The binder covered a largely nonpolar surface of a DUF2958 domain-containing protein from Bacteroidales. Strands, a short helix and the neighbouring loops contributed aliphatic and aromatic side chains to this site, along with several acidic ones. The binder was a helical minibinder of 69 residues.

Target sequence: MITSELQKRLADYPLYSQDGKHKDALCIAVFYLGNIRWYIMEGQQEGNDFTLYGIVTGLQETEYGYQSVTEMESITYDASEYGLGTLRIEQDKDFKPCTLAEIEDAELQAFLSRLYDKD

Starting binder sequence: NNLTPAEQYAMNFGVRVLAALFDRPVEEVARRFEELRRARGGSSSEADYAVGQQLFDELMRESIERANQ

Backbone model:
């Protein structure tokens, strides 16, 4: 799950490094499973695991959260009898880093507006 | 065999993912996970992964049945 390229990028964005940036925080990587998206802003090795920090959409609640890579890798489902192979959380290899405000996800944008656009 | 806090968190995460994949209330999926886990009569990482797969299969079959109605 954590490639050499992703690890290099996250070296500049350890946990807590983008506190206070709100919508201007840089999203470094996106992971997905079905319609679920993990928008990752920060990451750091912790012991023999790796911790990611970001916003998850497509769950019943949109929220900021810390994610263990070991835990994310443990999410697999054999769906071969339905013609779907093995379902697992995968990285969007076409994603280019951009700010949270620039991401085209209506659920994400609504969440950010609720938190930060209270006028 | 008591689960570590990290193992308990992993199981709760899997329940939330399944609930989202099948658009079901998290509480309903969590309840069903616990029912299946108790029915296996044990607690281990391997047993809990098997319960997760069993629950996935159950939710998939239900989803197919709903689509056919």
């Amino acid at each position: 799950m954590i490639t050499s390229e992703l690890q290099k990028r996250l070296a500049d964005y350890p946990l807590y490094s983008q506190d206070g940036k709100h919508k201007d925080a840089l999203c470094i990587a996106v992971f997905y499973l079905g319609n679920i998206r993990w928008y990752i802003m920060e990451g750091q090795q912790e012991g023999n695991d790796f911790t990611l920090y970001g916003i998850v959409t497509g769950l019943q609640e949109t929220e900021y959260g810390y994610q263990s890579v070991t835990e994310m890798e443990s999410i697999t489902y054999d769906a071969s009898e339905y013609g779907l192979g093995t379902l697992r959380i995968e990285q969007d290899k076409d994603f280019k880093p951009c700010t949270l405000a620039e991401i085209e996800d209506a659920e994400l944008q609504a969440f950010l507006s609720r938190l930060y656009d209270k006028d | 065999n008591n689960l570590t806090p990290a193992e308990q968190y992993a199981m709760n995460f899997g329940v939330r993912v399944l609930a989202a994949l099948f658009d079901r209330p998290v509480e309903e999926v969590a309840r069903r996970f616990e029912e299946l886990r108790r029915a296996r009569g044990g607690s281990s990482s391997e047993a809990d992964y098997a319960v997760g797969q069993q629950l996935f299969d159950e939710l998939m079959r239900e989803s197919i049945e709903r689509a056919n109605q």

In the starting complex, binder helix 1 lay across target residues Ile36, Trp38, Leu59, Met72 and Ile75, and its Arg16 formed a salt bridge with target Glu63. Helix 2 touched target Gln60, while helix 3 followed the target from Ser74 along the loop bearing Tyr77 and Tyr82.

All structures and effects were computed rather than measured, with each effect obtained by comparing predicted interfaces. Every substitution was made in the binder and judged against the template, meaning the best design up to that point.

## Trial 1: Gly14→Ala

Gly14→Ala, in helix 1, was predicted to stabilize the complex and entered the template. Both residues only grazed target Ile75 and Tyr77, so the contacts did not account for the gain. Alanine favors helical structure much more than glycine does, and it may have steadied this part of the binding helix.

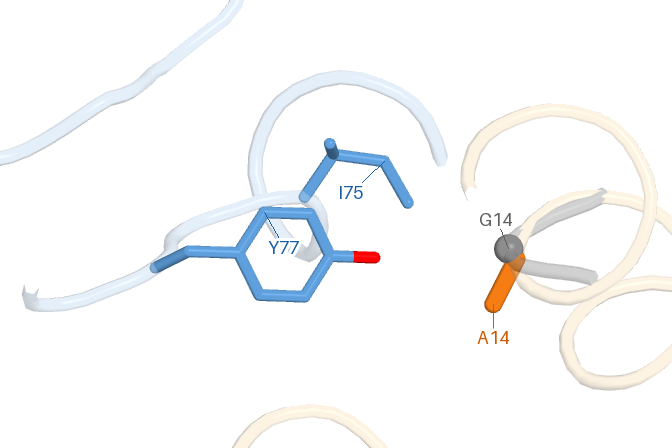
Gly14→Ala near target Ile75 and Tyr77, with the old residue in gray, the new one in orange and target residues in blue. Here and below, any dashes link polar atoms that lie close in one sampled model; the text counts only contacts that most of the models share.

## Trial 2: Tyr49→Ile

In helix 3, Tyr49→Ile left predicted binding about the same, and the template kept its tyrosine. The ring had made marginal contact with target Ser74, whereas isoleucine had no consistent partner on the target. So light a contact apparently contributed little.

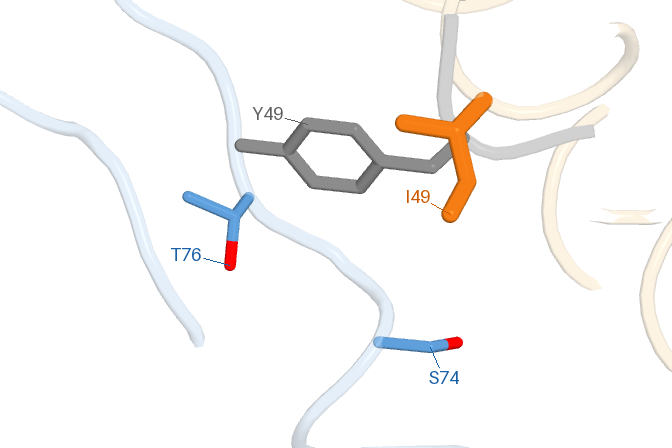
Tyr49→Ile beside target Ser74 and Thr76.

## Trial 3: Tyr9→Arg

The helix 1 substitution Tyr9→Arg was expected to enhance affinity and was carried forward. Tyrosine had rested against target Glu71 and formed a hydrogen bond with it. Arginine brought a positive charge near that carboxylate but scarcely reached it in this model, leaving the improvement unexplained by direct contacts.

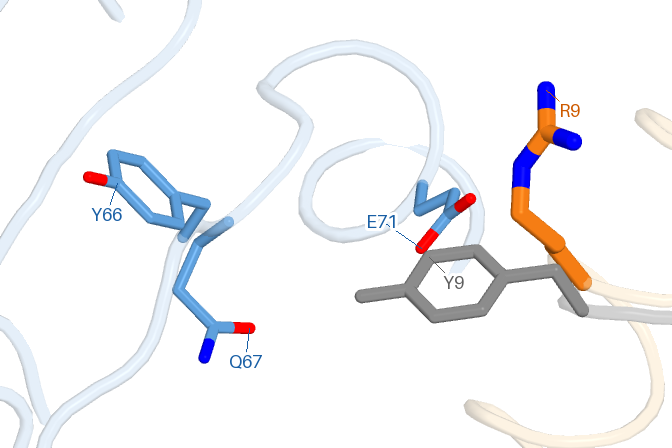
Tyr9→Arg with target Tyr66, Gln67 and Glu71.

## Trial 4: Ala10→Gln

With Ala10→Gln in helix 1, the design was predicted to bind about as well as the template, which stayed as it was. Alanine had brushed target Glu71, and the longer glutamine reached target Ser74. This added contact with a small polar residue brought no evident benefit by itself.

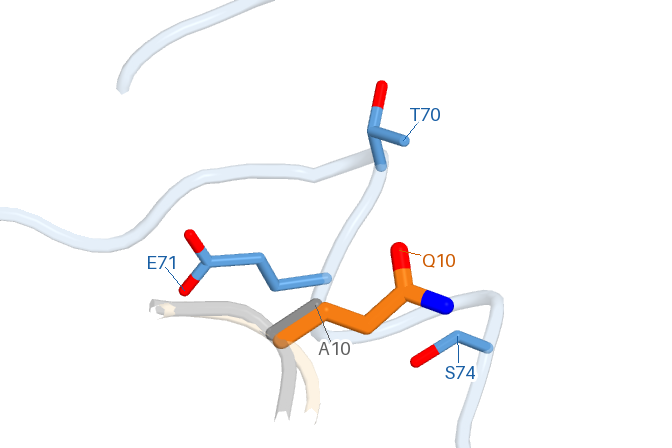
Ala10→Gln near target Thr70, Glu71 and Ser74.

## Trial 5: Leu18→Val

Leu18→Val was predicted to destabilize the complex and was not kept. Either side chain at this helix 1 position lay against target Tyr77, although binder Tyr49 lost its contact with target Ser74 in the variant. Valine is shorter and branches next to the backbone, so it may have fitted both the aromatic ring and the helix less well.

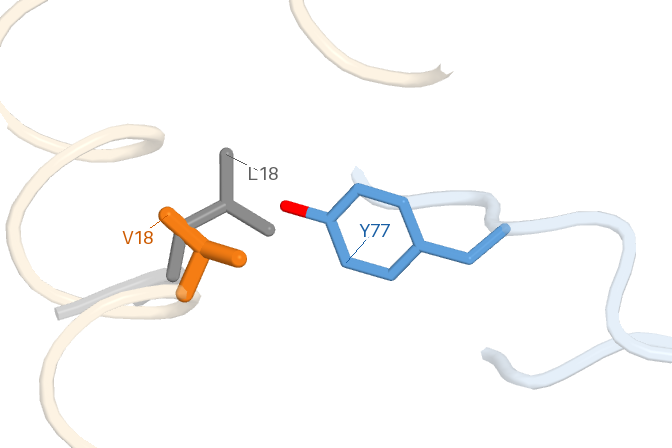
Leu18→Val next to target Tyr77.

## Trial 6: Tyr49→Ile

Repeated on the template containing Arg9, Tyr49→Ile again had no appreciable effect on expected affinity and was set aside. Isoleucine gave up the packing of tyrosine against target Ser74, and a hydrogen bond between binder Arg16 and target Gln60 also disappeared. Neither interaction seemed essential.

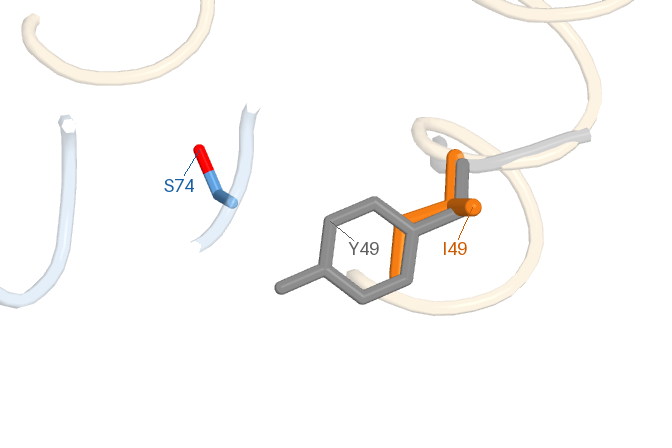
Tyr49→Ile alongside target Ser74.

## Trial 7: Phe13→Pro

The Phe13→Pro variant was predicted to bind worse and was discarded. From helix 1, phenylalanine had settled among target Trp38, Glu71, Met72, Ile75 and Ile89, whereas proline only skimmed Ile75. Binder Val17 gained contact with target Ile36, and binder Arg16 lost a hydrogen bond to target Gln60. Proline probably left this mostly hydrophobic patch uncovered and, lacking a backbone amide hydrogen, may also have disturbed the helix.

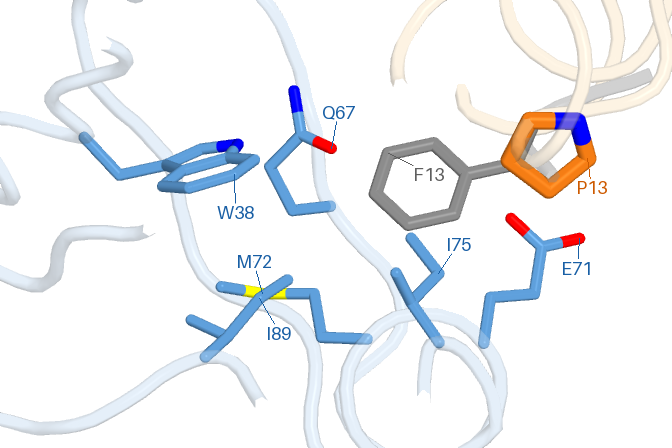
Phe13→Pro among target Trp38, Glu71, Met72, Ile75 and Ile89.

## Trial 8: Ala20→Tyr

Ala20→Tyr, in helix 1, was expected to reduce affinity sharply, so alanine remained. Its methyl group had fitted against target Ile36 and Leu59. Tyrosine kept those partners and added packing and a backbone hydrogen bond at target Gly58, but binder Arg16 lost its hydrogen bonds to target Gln60. The ring was probably too bulky to sit here without disturbing the surrounding fit, despite its extra contacts.

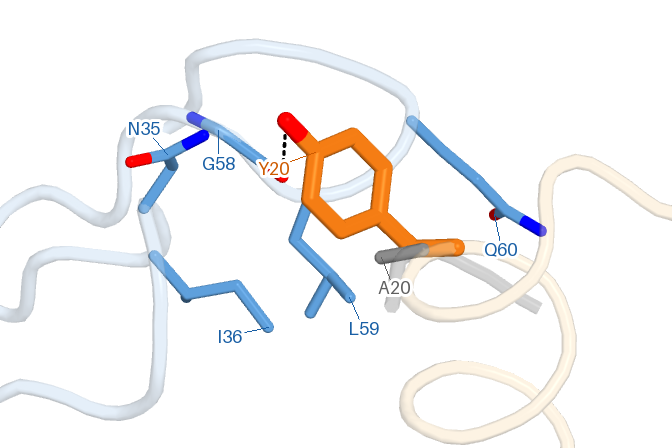
Ala20→Tyr with target Ile36, Gly58, Leu59 and Gln60.

## Trial 9: Ala10→Gln and Val51→Ile

Together, Ala10→Gln and Val51→Ile were predicted neither to stabilize nor to destabilize the complex, and the pair was not adopted. Glutamine again exchanged a faint contact with target Glu71 for packing against target Ser74. Position 51, in helix 3, made no lasting contact with the target as either valine or isoleucine.

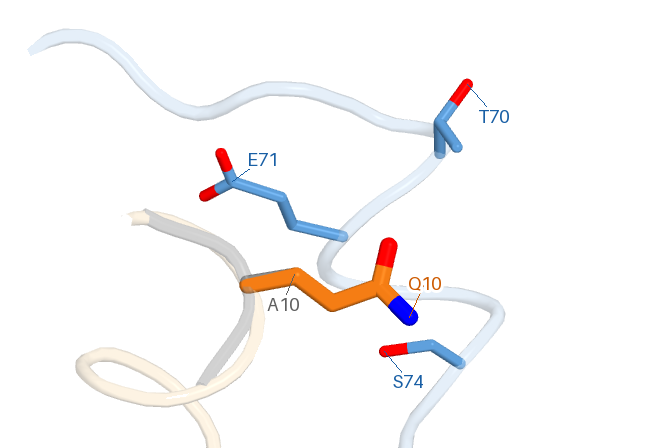
Ala10→Gln beside target Thr70, Glu71 and Ser74.

## Trial 10: Phe13→Leu

Predicted binding was essentially unchanged by Phe13→Leu, and the template retained phenylalanine. Leucine still met target Glu71, Met72 and Ile75 but no longer reached Trp38 or Ile89. Binder Val17 shifted from target Ile75 to Ile36 and Trp38, while binder Arg16 lost a hydrogen bond to target Gln60. A smaller hydrophobic side chain thus appeared adequate, perhaps because Val17 covered part of the vacated surface.

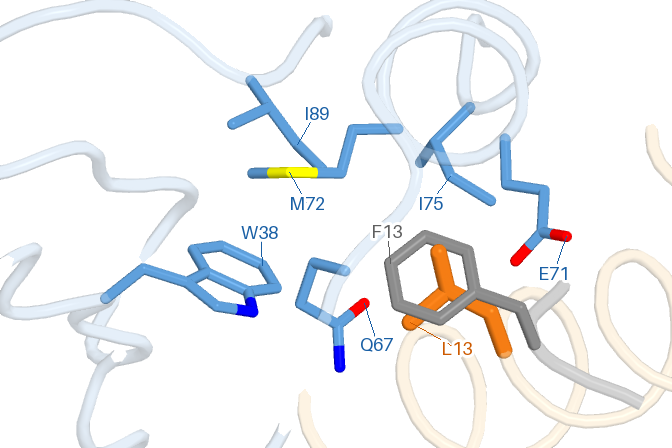
Phe13→Leu amid target Trp38, Glu71, Met72, Ile75 and Ile89.

## Trial 11: Phe56→Tyr

In helix 3, Phe56→Tyr was predicted to destabilize the complex and was dropped. Both rings lay against target Tyr77, Ala79, Tyr82 and Leu87. The added hydroxyl found no hydrogen-bond partner on the target, and removing it from water in this nonpolar setting may have been costly. Farther away, binder Arg16 also lost its hydrogen bonds to target Gln60.

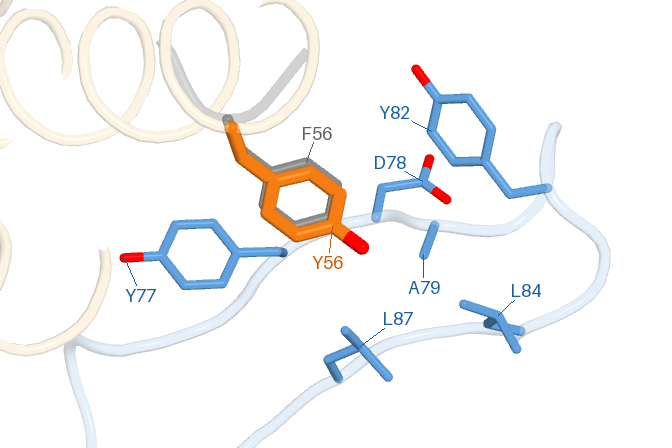
Phe56→Tyr with target Tyr77, Ala79, Tyr82 and Leu87.

## Trial 12: Ala10→Gln and Asp48→Leu

The design combining Ala10→Gln with Asp48→Leu was predicted to bind better and became the template. Glutamine reached target Ser74 as before, while position 48, in helix 3, had no persistent target contact in either form. Because Ala10→Gln alone had been neutral on the same template, the gain appeared to require Leu48, whether independently or together with Gln10. The contacts offered no reason, but leucine may have strengthened the helix or helped by removing a negative charge from a binder facing an acidic site.

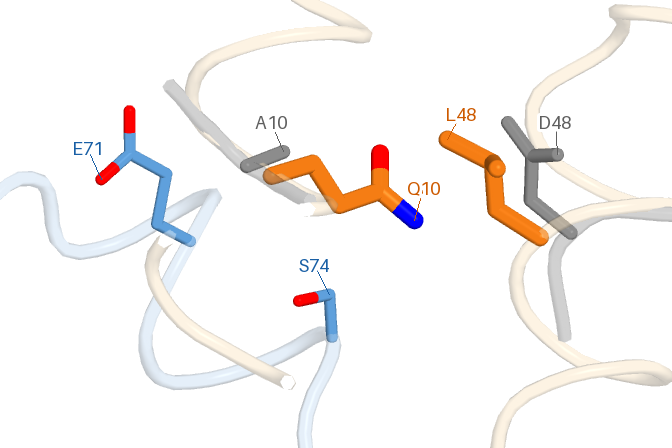
Ala10→Gln and Asp48→Leu, shown with target Glu71 and Ser74.

## Trial 13: Gly52→Trp

Gly52→Trp, in helix 3, was expected to reduce affinity and was not retained. Glycine had lain just within reach of target Tyr77, whereas tryptophan pressed against target Ile75. New hydrogen bonds joined binder Gln53 to the target Thr76 backbone and binder Asp57 to target Tyr77. However, binder Val17 moved from target Ile75 to Trp38, and binder Leu18 and Tyr49 parted from target Tyr77 and Ser74, respectively. The large indole seemed to have wedged apart existing packing.

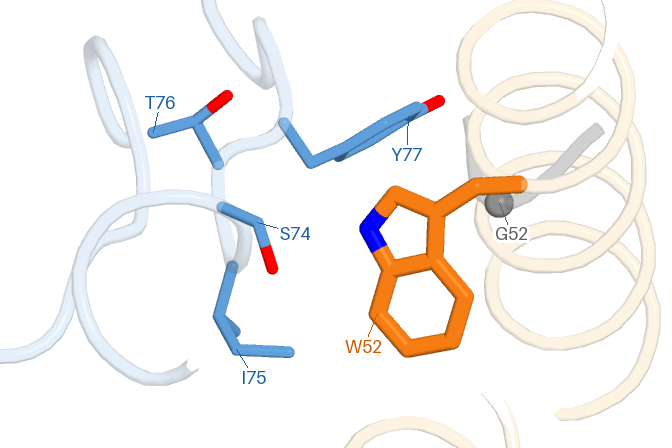
Gly52→Trp near target Ser74, Ile75, Thr76 and Tyr77.

## Trial 14: Arg16→Gly and Phe56→Met

Pairing Arg16→Gly with Phe56→Met was predicted to destabilize the complex severely, and neither was kept. Glycine lost the salt bridge to target Glu63 and the hydrogen bonds to Gln60, and preserved only a trace of the contact with Leu59. Methionine met target Thr76 and Tyr77 but relinquished Ala79, Tyr82 and Leu87. Both polar and hydrophobic interactions were removed, so the loss could not be assigned to either substitution alone.

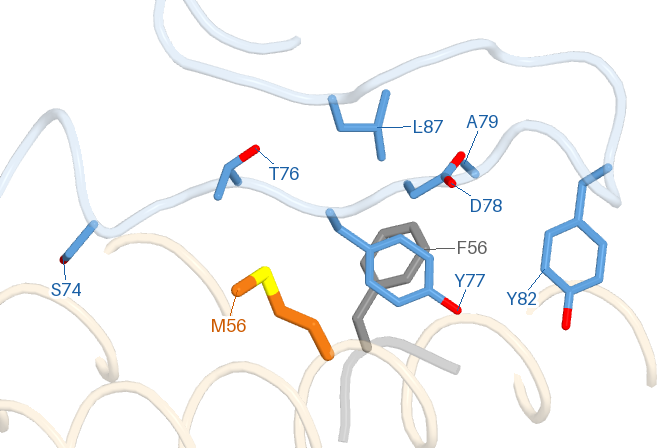
Phe56→Met with target Thr76, Tyr77, Ala79, Tyr82 and Leu87.

## Trial 15: Ala20→Gly

Ala20→Gly made little difference to expected affinity, leaving the template unaltered. Contact with target Ile36 and Leu59 became tenuous, and binder Arg16 lost its hydrogen bonds to target Gln60. In possible compensation, binder Val26 formed a backbone hydrogen bond to Gln60, and binder Val17 and Leu21 reached target Trp38 and Tyr77, respectively. The position tolerated losing its methyl group much better than gaining a ring.

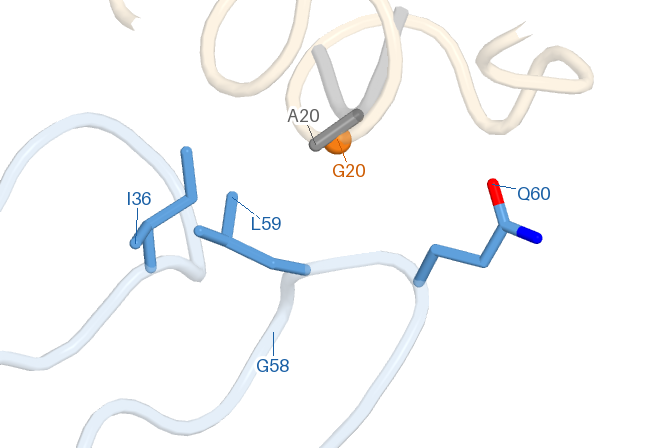
Ala20→Gly beside target Ile36, Gly58, Leu59 and Gln60.

## Trial 16: Asp57→Ser

The helix 3 variant Asp57→Ser was predicted to bind much like the template and did not replace it. Aspartate had formed a hydrogen bond with target Tyr82 while lying close to the similarly charged target Glu81. Serine hardly touched Tyr82, and binder Phe56 lost contact with that ring as well. Relief of charge repulsion may have offset these losses.

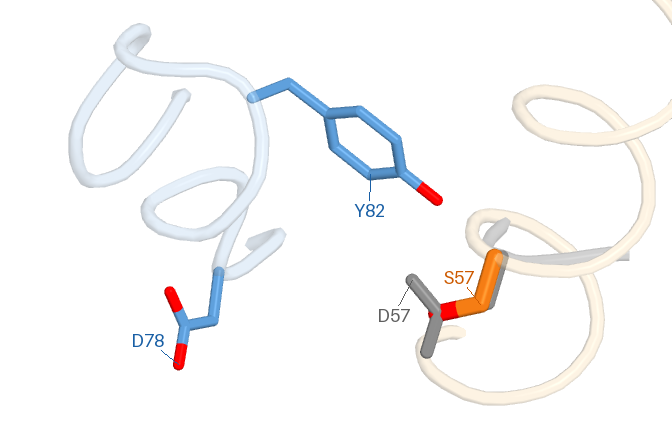
Asp57→Ser near target Asp78 and Tyr82.

## Trial 17: Ala19→Thr and Tyr49→Asn

No clear change in the predicted stability of the complex followed Ala19→Thr with Tyr49→Asn, and the template stood. In helix 1, threonine made fuller contact with target Gln60 than alanine had, while asparagine surrendered most of the packing of tyrosine against target Ser74 and Thr76. Binder Leu21 gained target Tyr77, binder Val26 left target Gln60, and binder Asp57 disengaged from target Glu81 and Tyr82. These changes may have cancelled, or each may have been minor.

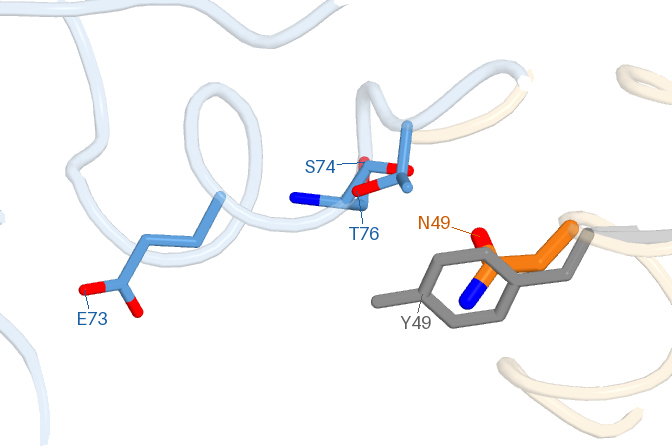
Tyr49→Asn alongside target Glu73, Ser74 and Thr76.

## Trial 18: Phe13→Lys

Phe13→Lys was expected to reduce affinity and was rejected. Lysine formed a hydrogen bond with target Gln67 and lay along Glu71 and Ile75, but lost Trp38, Met72 and Ile89. Binder Arg9 and Leu21 gained packing against target Glu71 and Tyr77, while binder Arg16 and Asp57 lost their hydrogen bonds to target Gln60 and Tyr82. Since leucine had been tolerated, the likely difficulty was a charged group in a mostly hydrophobic patch.

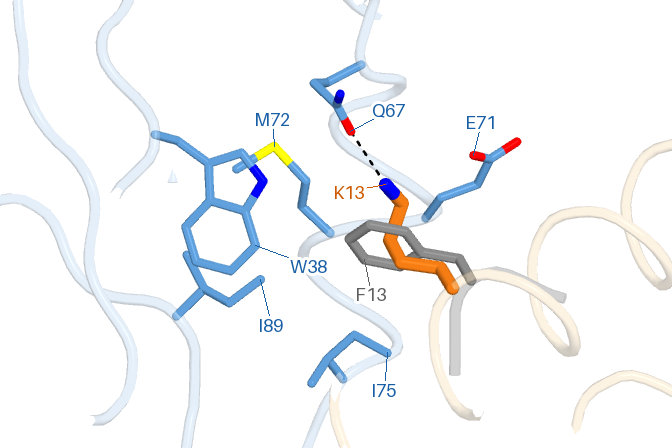
Phe13→Lys among target Trp38, Gln67, Glu71, Met72, Ile75 and Ile89.

## Trial 19: Arg9→Asp

After the charge reversal Arg9→Asp, the design was predicted to bind about equally well, and arginine stayed. In the model of this template, Arg9 formed a salt bridge with target Glu71, whereas aspartate placed a negative charge beside it. The tolerance suggested that the salt bridge contributed little, and that charge pairing was unlikely to explain the earlier benefit of replacing Tyr9.

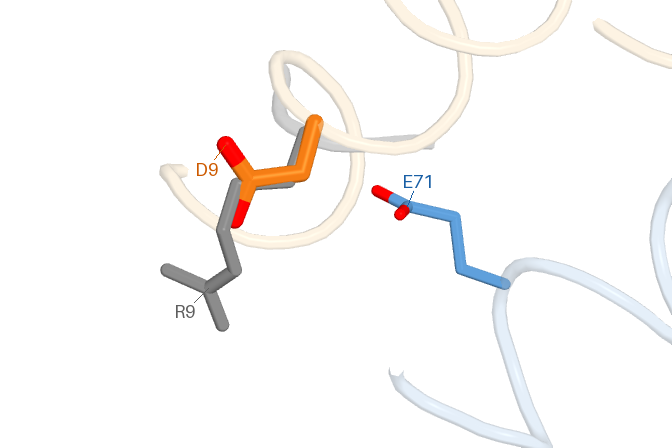
Arg9→Asp next to target Glu71.

## The final design and the preferences of the target

The best design was the template established in trial 12, carrying Tyr9→Arg, Ala10→Gln, Gly14→Ala and Asp48→Leu. It was predicted to bind far better than the starting design, and its interface was modelled with confidence.

Final binder sequence: NNLTPAEQRQMNFAVRVLAALFDRPVEEVARRFEELRRARGGSSSEALYAVGQQLFDELMRESIERANQ

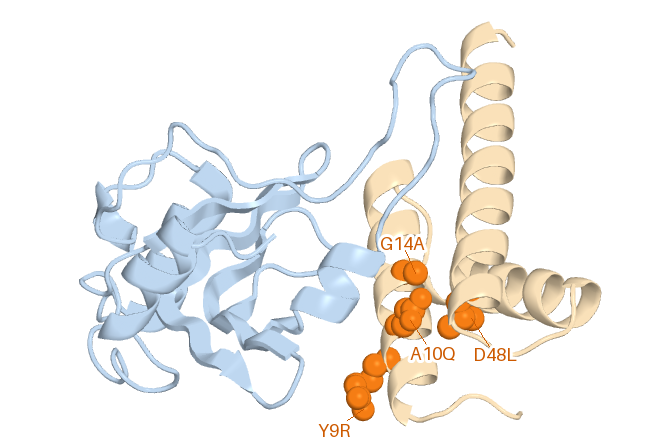
The whole final complex, with the target in pale blue, the binder in pale orange and the side chains that differ from the start as orange spheres.

The predictions favored an interface built on hydrophobic side chains from binder helices 1 and 3. Position 13 suited phenylalanine or leucine over target Met72 and Ile75. Leucine was preferred to valine at position 18, against target Tyr77, and phenylalanine to tyrosine at position 56, among target Tyr77, Ala79, Tyr82 and Leu87. Binder Arg16 supplied polar links to target Gln60 and Glu63, although its contribution was never isolated.

Around this core, the models favored alanine over glycine at binder position 14, arginine over tyrosine at position 9, and Leu48 in the presence of Gln10. None of these gains was clearly explained by new contacts. Positions 49 and 57 accepted the alternatives tried, and position 9 accepted either charge. The predictions argued against proline or lysine at position 13 and against bulky aromatic rings at positions 20 and 52, where small residues appeared to let the binder helices lie close to the target.